# Mutating a nanobody against an actinomycete arginase

The target was an arginase from Actinomycetes.

Target sequence: MLINAVPQFQGALTERAPELPEGCVALAELAGHVLGVPVHHIRQTRETSPAVDGIANRAVLTGANRAAQLAALEAPGGPVLTIGGDCGVELIPIGVARYRFGPGLGVAWFDAHSDLNTAETSPSGAFHGMVLRSLLGEGDPEFAANPPVEPGRVVLAGTRAFDDAERAVVERGLVVETADVAAGLADADKVYVHLDLDVLDPAEFDGLNYPEPGGLTIERLVTMLRGLSDFEVVGAGITECVGTEVRVLAPVLEVLGELLTGKQ

Starting nanobody, numbered sequentially along the chain: QVQLVESGGGLVQAEGSLRLSCLVSGDISGYYSLGWYRQAPGKQREFVARIFRSGTIYYADSVRGRFTISKDNSKKTLYLQMGSLQPEDTAVYYCRLYSTDVYWGQGTQVTVSS

Co-folded model of the target and the binder:
Amino acid sequence: MLINAVPQFQGALTERAPELPEGCVALAELAGHVLGVPVHHIRQTRETSPAVDGIANRAVLTGANRAAQLAALEAPGGPVLTIGGDCGVELIPIGVARYRFGPGLGVAWFDAHSDLNTAETSPSGAFHGMVLRSLLGEGDPEFAANPPVEPGRVVLAGTRAFDDAERAVVERGLVVETADVAAGLADADKVYVHLDLDVLDPAEFDGLNYPEPGGLTIERLVTMLRGLSDFEVVGAGITECVGTEVRVLAPVLEVLGELLTGKQ
Amino acid sequence: QVQLVESGGGLVQAEGSLRLSCLVSGDISGYYSLGWYRQAPGKQREFVARIFRSGTIYYADSVRGRFTISKDNSKKTLYLQMGSLQPEDTAVYYCRLYSTDVYWGQGTQVTVSS
Repeated sequence: MLINAVPQFQGALTERAPELPEGCVALAELAGHVLGVPVHHIRQTRETSPAVDGIANRAVLTGANRAAQLAALEAPGGPVLTIGGDCGVELIPIGVARYRFGPGLGVAWFDAHSDLNTAETSPSGAFHGMVLRSLLGEGDPEFAANPPVEPGRVVLAGTRAFDDAERAVVERGLVVETADVAAGLADADKVYVHLDLDVLDPAEFDGLNYPEPGGLTIERLVTMLRGLSDFEVVGAGITECVGTEVRVLAPVLEVLGELLTGKQ
Repeated sequence: QVQLVESGGGLVQAEGSLRLSCLVSGDISGYYSLGWYRQAPGKQREFVARIFRSGTIYYADSVRGRFTISKDNSKKTLYLQMGSLQPEDTAVYYCRLYSTDVYWGQGTQVTVSS
């Protein structure tokens, strides 16, 4: 396996979004040390661009940032742990996994937020709140995945903050909301694990870009991730880190490495 | 060349029982789970049950408590014990092996009469 560090911040519009590149580097260096694997730092611009069609930084997000991630995923030689950055970076590795492994790909979506907005329903215009909707093939055509992740193949894990428009998507059955993530993925061929650190309670880790009260403990998150050990995990992402004091996350990185290598 | 051969289907009355078998042959060195699916006329194929190499088991909600999946590694055979059968359980039942590639059996018909 290897690590791609993707220090994108342009998918987020939070006050701490400018700290995402530094959080990404700190977390990637810890992951490289903990897992004993190479870290590949993917060049992302520091520039911003205007909002277009209701999406902030659209030209940056669809341009060189995307091209750099795609190039890094052409022939990785094994499973990749993608470290963001904002969770908008997940569009590329999950889209590549969907293309490579077919419609039986399942996604475990560990995130306080469902990220099911479109440009029309987003309160902010920040793409990181739209990334899962785009992976399901809906929303802006330059972001909508083709092929999409199939309906019912995404399982929300620890999600606790929804807009009305996002709740409507869940009610359509495009994603699965269940207490037992592994059971929700029971019919998947292969699994991708998305982890937004804001699934954690702010009391557990304070380097959160979009903190929500009532989150998971680190111990509970590790237990839930280990519940996926029977599946073939073909990729994983960990995102939304704005802190540089990341050592408390070592157990999370260890279990992600165990999942990606199949070493139990 | 992996091959999956289902057997044990047939006609049964409501509330009855059947046991399906799936004989697995060929090189399965890379497999990590086995499962059962079913397809009723005019419907999409749906998940029934899955057993991992570890012994971990999952069931679809519609069959939980009525069906039991098991395997016998020495006989290279996957089983589905179906109890309390209802007409809505009528389908072709398929065995599936999960590995680097995915393999399907040809299916066995289960018909539950009222």

All structures and outcomes here are computed, with binding judged from the quality of the predicted interface and never checked by experiment.

## 1. Thr56Lys

Once Thr56Lys was in the sequence, predicted affinity was higher than that of the starting design. In the binder's CDR2, Thr56 had formed a hydrogen bond with Asp230, an acidic residue in a target loop. Lysine reached the same residue and made a salt bridge. Answering the negative carboxylate with a full positive charge, where there had been only a neutral hydroxyl, probably explained the gain. This mutant became the incumbent, the best design so far and the base for further mutation.

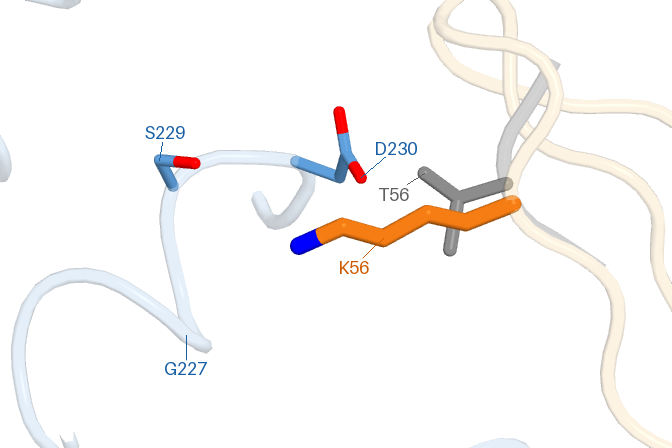
Thr56Lys beside target Gly227, Ser229 and Asp230, with the old side chain gray, the new one orange and the target's residues blue. Here and below, any dashes link polar atoms that lie close in one sampled model; the description keeps to bonds found in a majority of the models.

## 2. Phe52Leu

Predicted affinity after Phe52Leu stood far below that of the incumbent. Phe52, also in CDR2, had rested against the target's Asp230 and Phe231, whereas the leucine mutant could not be placed reliably on the target. Leucine is hydrophobic too, but it is smaller and lacks a flat face, so the shape of the ring may have mattered. Phe52 stayed.

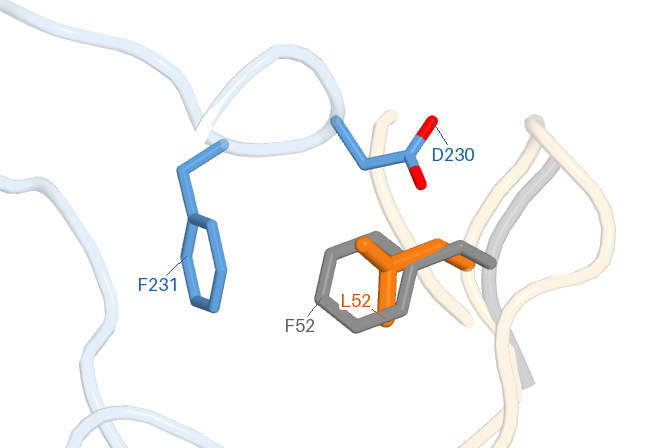
Phe52Leu near target Asp230 and Phe231, with the mutant laid onto the earlier design's pose.

## 3. Phe52Ile

Phe52Ile, when placed in the incumbent, seemed highly unfavorable to predicted binding. The phenylalanine's packing against target Asp230 and Phe231 again gave way to an uncertain binding mode. Isoleucine branches closer to the backbone than leucine does, yet this different arrangement of the same atoms brought no rescue. Hydrophobicity alone was apparently insufficient, and the mutation was dropped.

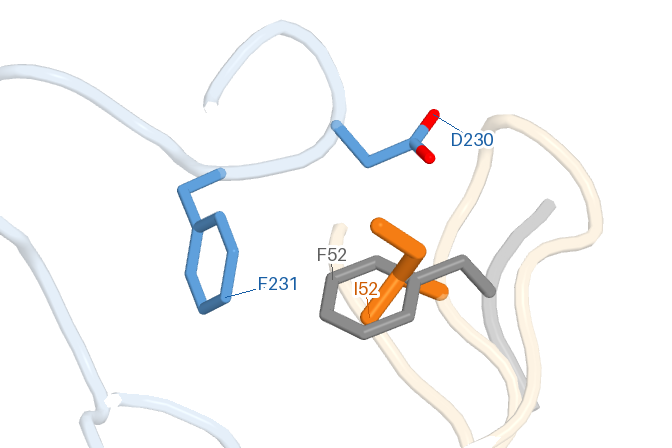
Phe52Ile superimposed on the earlier design's pose, alongside target Asp230 and Phe231.

## 4. Arg50Met

The calculations indicated that Arg50Met strongly disfavored complex formation with the target. Arg50 of CDR2 had been hydrogen-bonded to the backbone of Ala186 and Ala188 in a target loop. With methionine, no dependable arrangement of the complex emerged. Methionine retains much of arginine's length but has no side-chain donors to offer backbone carbonyls, which suggested that these bonds helped anchor the nanobody. Arg50 was retained.

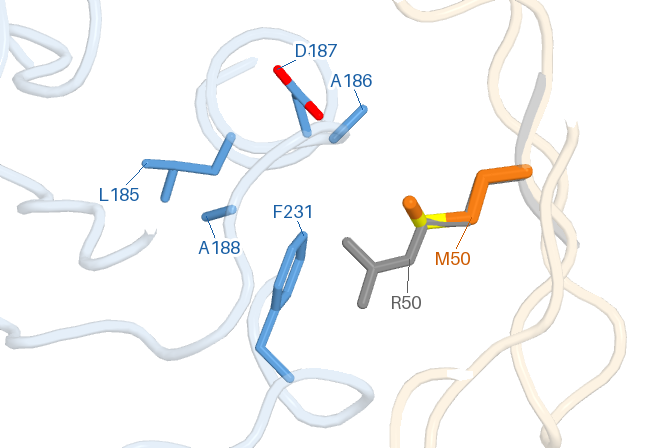
Arg50Met laid onto the earlier design's pose, with target Leu185, Ala186, Asp187, Ala188 and Phe231.

## 5. Tyr32Arg

With Tyr32Arg adopted, the target was predicted to be held much more tightly. In the incumbent, Tyr32 of CDR1 had leaned on the target's Glu232 and formed a hydrogen bond with it. Arginine still lay against Glu232, but it also packed against Phe231 and hydrogen-bonded to the backbone of Asp230 and Phe231.

Its long, flexible side chain thus engaged more of the target loop. The positive charge may also have suited these acidic surroundings, although no salt bridge appeared. The mutant took over as incumbent, carrying Arg32 and Lys56.

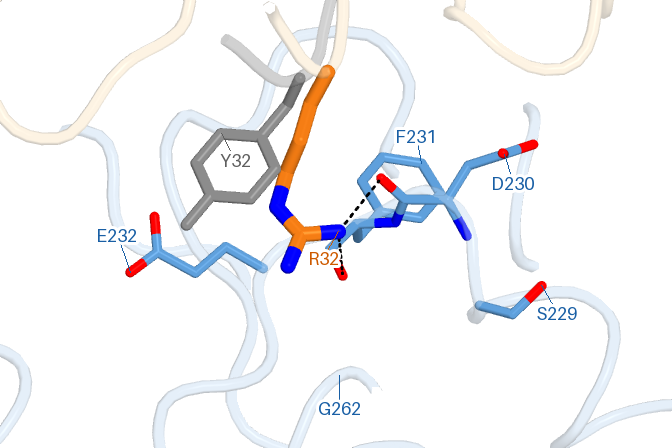
Tyr32Arg with target Ser229, Asp230, Phe231, Glu232 and Gly262.

## 6. Arg96Lys

Arg96Lys yielded a binder that, compared to the incumbent, was predicted to grip the target more firmly. Both the old and the new CDR3 side chain formed a salt bridge with Asp189 in a target loop. The differences lay nearby: the binder's Tyr98 came to rest against Asp189, and the backbone of its Thr100 gained a hydrogen bond to Lys190 on a target strand. The slimmer lysine may have let CDR3 settle more closely while preserving the charge pair. Lys96 was carried forward.

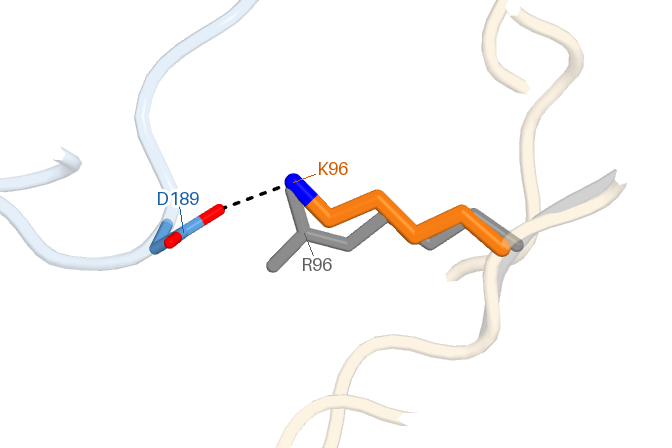
Arg96Lys next to target Asp189.

## 7. Tyr58Phe

Once Tyr58Phe was in the sequence, predicted affinity was essentially unchanged. Tyr58 of CDR2 had covered the target's helical Ala182 and Ala183 and the nearby loop residue Ala186, and phenylalanine covered the same patch. Alanine side chains offer a hydroxyl no partner, so the ring presumably did the useful work. With no clear gain, the incumbent kept Tyr58.

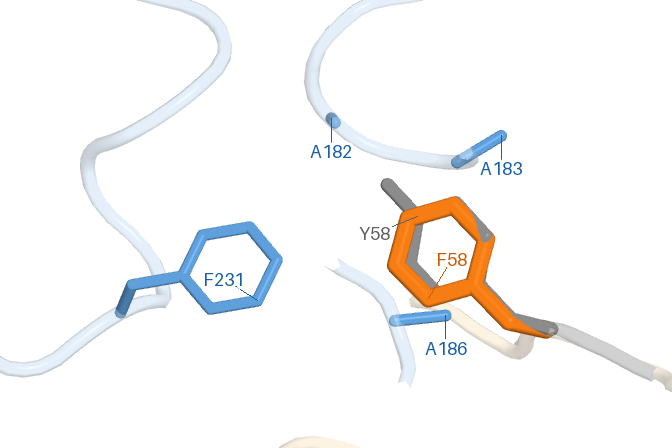
Tyr58Phe with target Ala182, Ala183, Ala186 and Phe231.

## 8. Arg50Trp and Lys96Arg

Predicted affinity after Arg50Trp and Lys96Arg together stood far below that of the incumbent. Arg50 had bonded to the target backbone at Ala186 and Ala188, and Lys96 had paired with target Asp189. The double mutant had no trustworthy position on the target.

The two effects were not separated, but tryptophan was the likelier cause, since earlier designs had formed a modelled complex with Arg96. Like methionine, the bulky tryptophan probably could not reproduce arginine's hydrogen bonding at position 50. Neither mutation was kept.

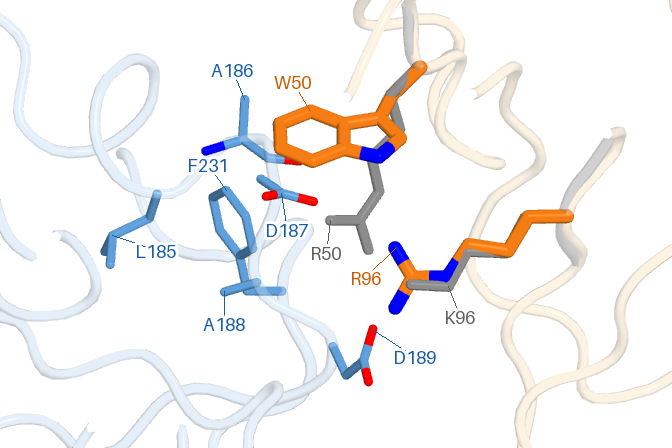
Arg50Trp and Lys96Arg laid onto the earlier design's pose, with target Leu185, Ala186, Asp187, Ala188, Asp189 and Phe231.

## 9. Lys56Tyr

Lys56Tyr, when placed in the incumbent, appeared very unfavorable to modelled binding. The CDR2 lysine's salt bridge to target Asp230 disappeared, and tyrosine only grazed that residue. A lysine salt bridge had outdone a threonine hydrogen bond, so this position seemed to reward a direct polar link to the aspartate, which the large, neutral ring did not supply. Lys56 remained.

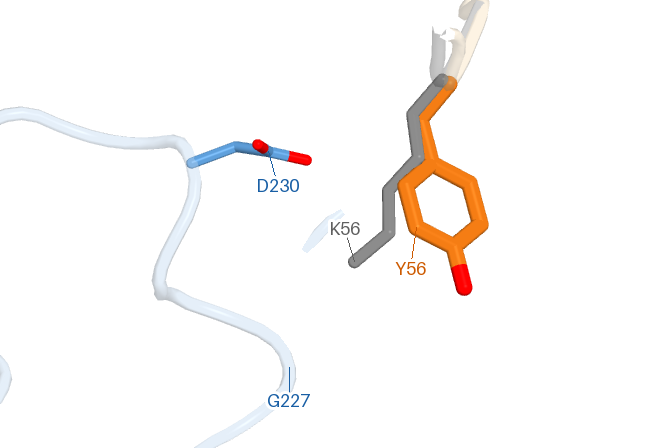
Lys56Tyr near target Gly227 and Asp230.

## 10. Tyr58Val

The calculations indicated that Tyr58Val disfavored complex formation with the target. Valine still touched the target's Ala183 and Ala186 but lost the contact that tyrosine had made with Ala182. Since phenylalanine had been tolerated here, the likely problem was reach: a short side chain could not span the alanine patch as a ring did. The incumbent was unchanged.

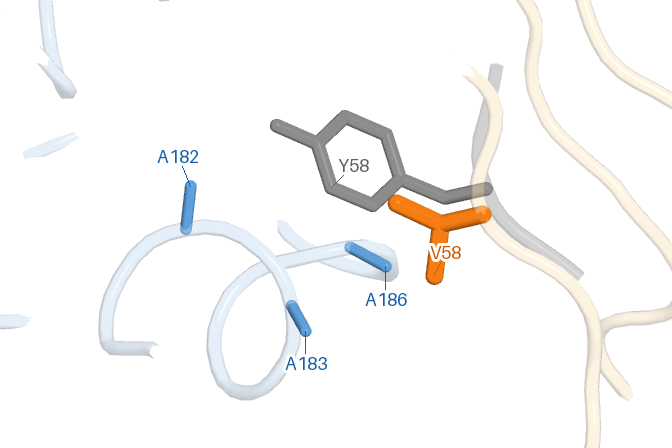
Tyr58Val with target Ala182, Ala183 and Ala186.

## 11. Arg32Tyr

With Arg32Tyr, the target was expected to be held much more weakly. Arginine had packed against target Phe231 and Glu232, while the restored tyrosine reached only Glu232. The backbone of the binder's Ser99 gained a hydrogen bond to target Lys190, but that evidently did not compensate. The reversal showed that the predicted preference for Arg32 persisted with Lys96 present, and the arginine was kept.

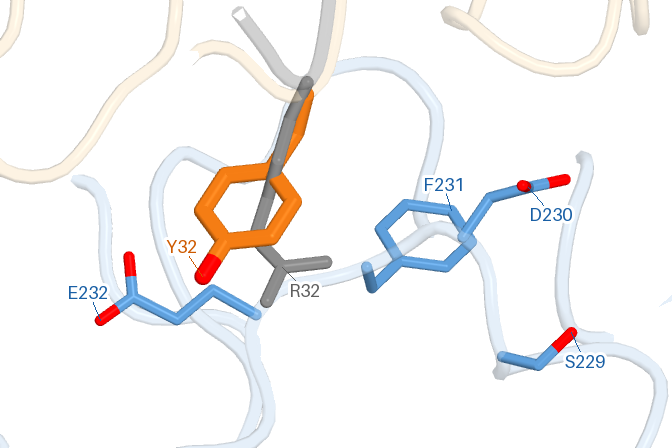
Arg32Tyr beside target Ser229, Asp230, Phe231 and Glu232.

## 12. Ile28Thr

Ile28Thr yielded a binder that was predicted to grip the target about as firmly as the incumbent did. Neither isoleucine nor threonine at this CDR1 position made lasting contact with the target. Making the side chain smaller and more polar therefore had little to act on, a reminder that a CDR residue need not belong to the interface. The mutation was not adopted.

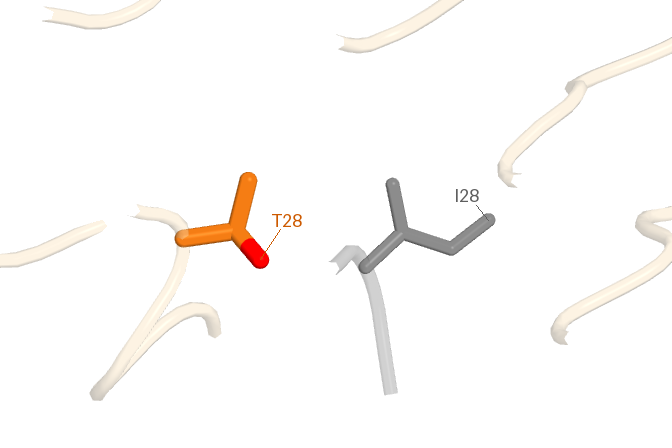
Ile28Thr with the old binder laid onto the new pose and no target residue close enough to be drawn.

## 13. Phe52Lys

Once Phe52Lys was in the sequence, predicted affinity was far lower. Phe52 had lain against target Asp230 and Phe231, and without it the model again found no convincing complex. Lysine could in principle have paired with Asp230, as it did from position 56, but it fared as poorly as leucine and isoleucine. All three lacked an aromatic ring, which pointed to flat packing as the requirement here. Phe52 stayed in place.

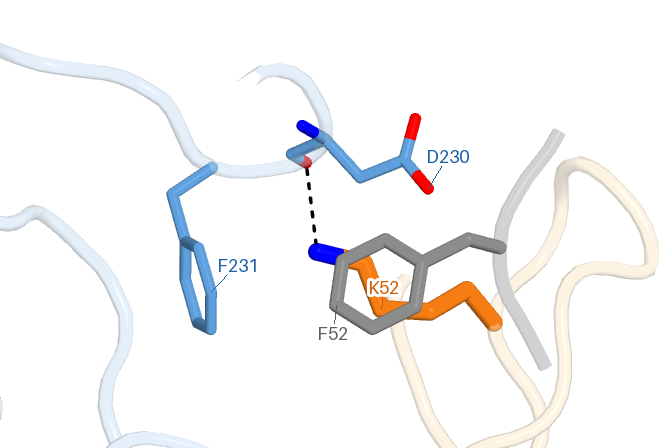
Phe52Lys near target Asp230 and Phe231.

## 14. Tyr58Phe and Tyr98Phe

Predicted affinity after Tyr58Phe and Tyr98Phe together stood above that of the incumbent. Phe58 covered target Ala182, Ala183 and Ala186 as before, and Phe98 in CDR3 lay against target Asp189 just as tyrosine had. The contacts therefore did not explain the gain.

Tyr58Phe alone had been neutral in the same incumbent, so the benefit probably came from Tyr98Phe or from the pairing, though Tyr98Phe was never tried alone. Both mutations were kept.

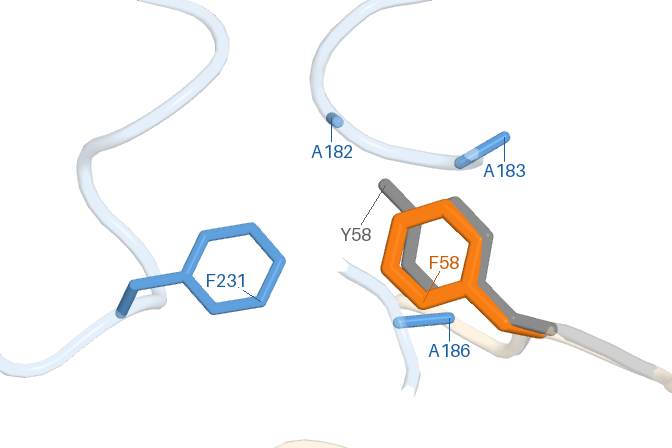
Tyr58Phe with target Ala182, Ala183, Ala186 and Phe231.

## The best design

The best design carried Tyr32Arg, Thr56Lys, Tyr58Phe, Arg96Lys and Tyr98Phe. It was predicted to bind far better than the starting nanobody, through a confidently modelled interface.

Final sequence: QVQLVESGGGLVQAEGSLRLSCLVSGDISGYRSLGWYRQAPGKQREFVARIFRSGKIFYADSVRGRFTISKDNSKKTLYLQMGSLQPEDTAVYYCKLFSTDVYWGQGTQVTVSS

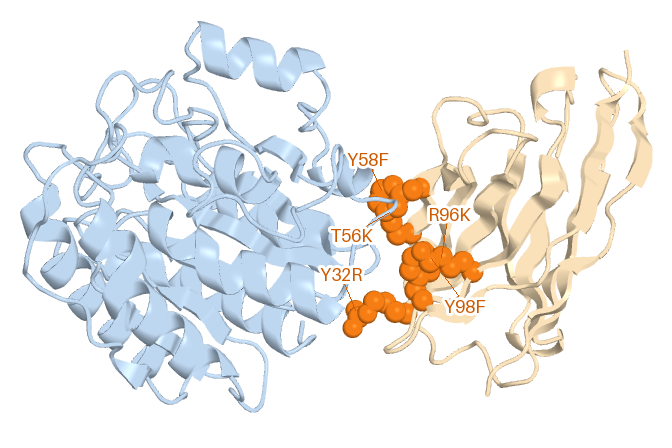
The whole final complex, with the target pale blue, the binder pale orange and the side chains that differ from the start as orange spheres.

## What this target wants from a binder

The predictions favored positive side chains and hydrogen-bond donors facing two acidic target loops, Ala186 to Asp189 and Asp230 to Glu232. At the first loop, the binder's Arg50 held the backbone, and lysine was preferred over arginine at position 96, opposite Asp189. At the second, Arg32 combined backbone hydrogen bonds with packing. Lysine was also the best residue tried at position 56, although its salt bridge to Asp230 was not a steady feature of the final model.

Aromatic rings were favored for packing: Phe52 against target Asp230 and Phe231, phenylalanine or tyrosine at position 58 over the alanine patch, and Phe98, alongside Phe58, against target Asp189. The binder's Tyr37, Phe47, Ser54 and Val102 also contacted these loops but were never varied.

The predictions argued against removing the ring at position 52 or 58, replacing Arg50 with a hydrophobic residue, or placing tyrosine at position 32 or 56.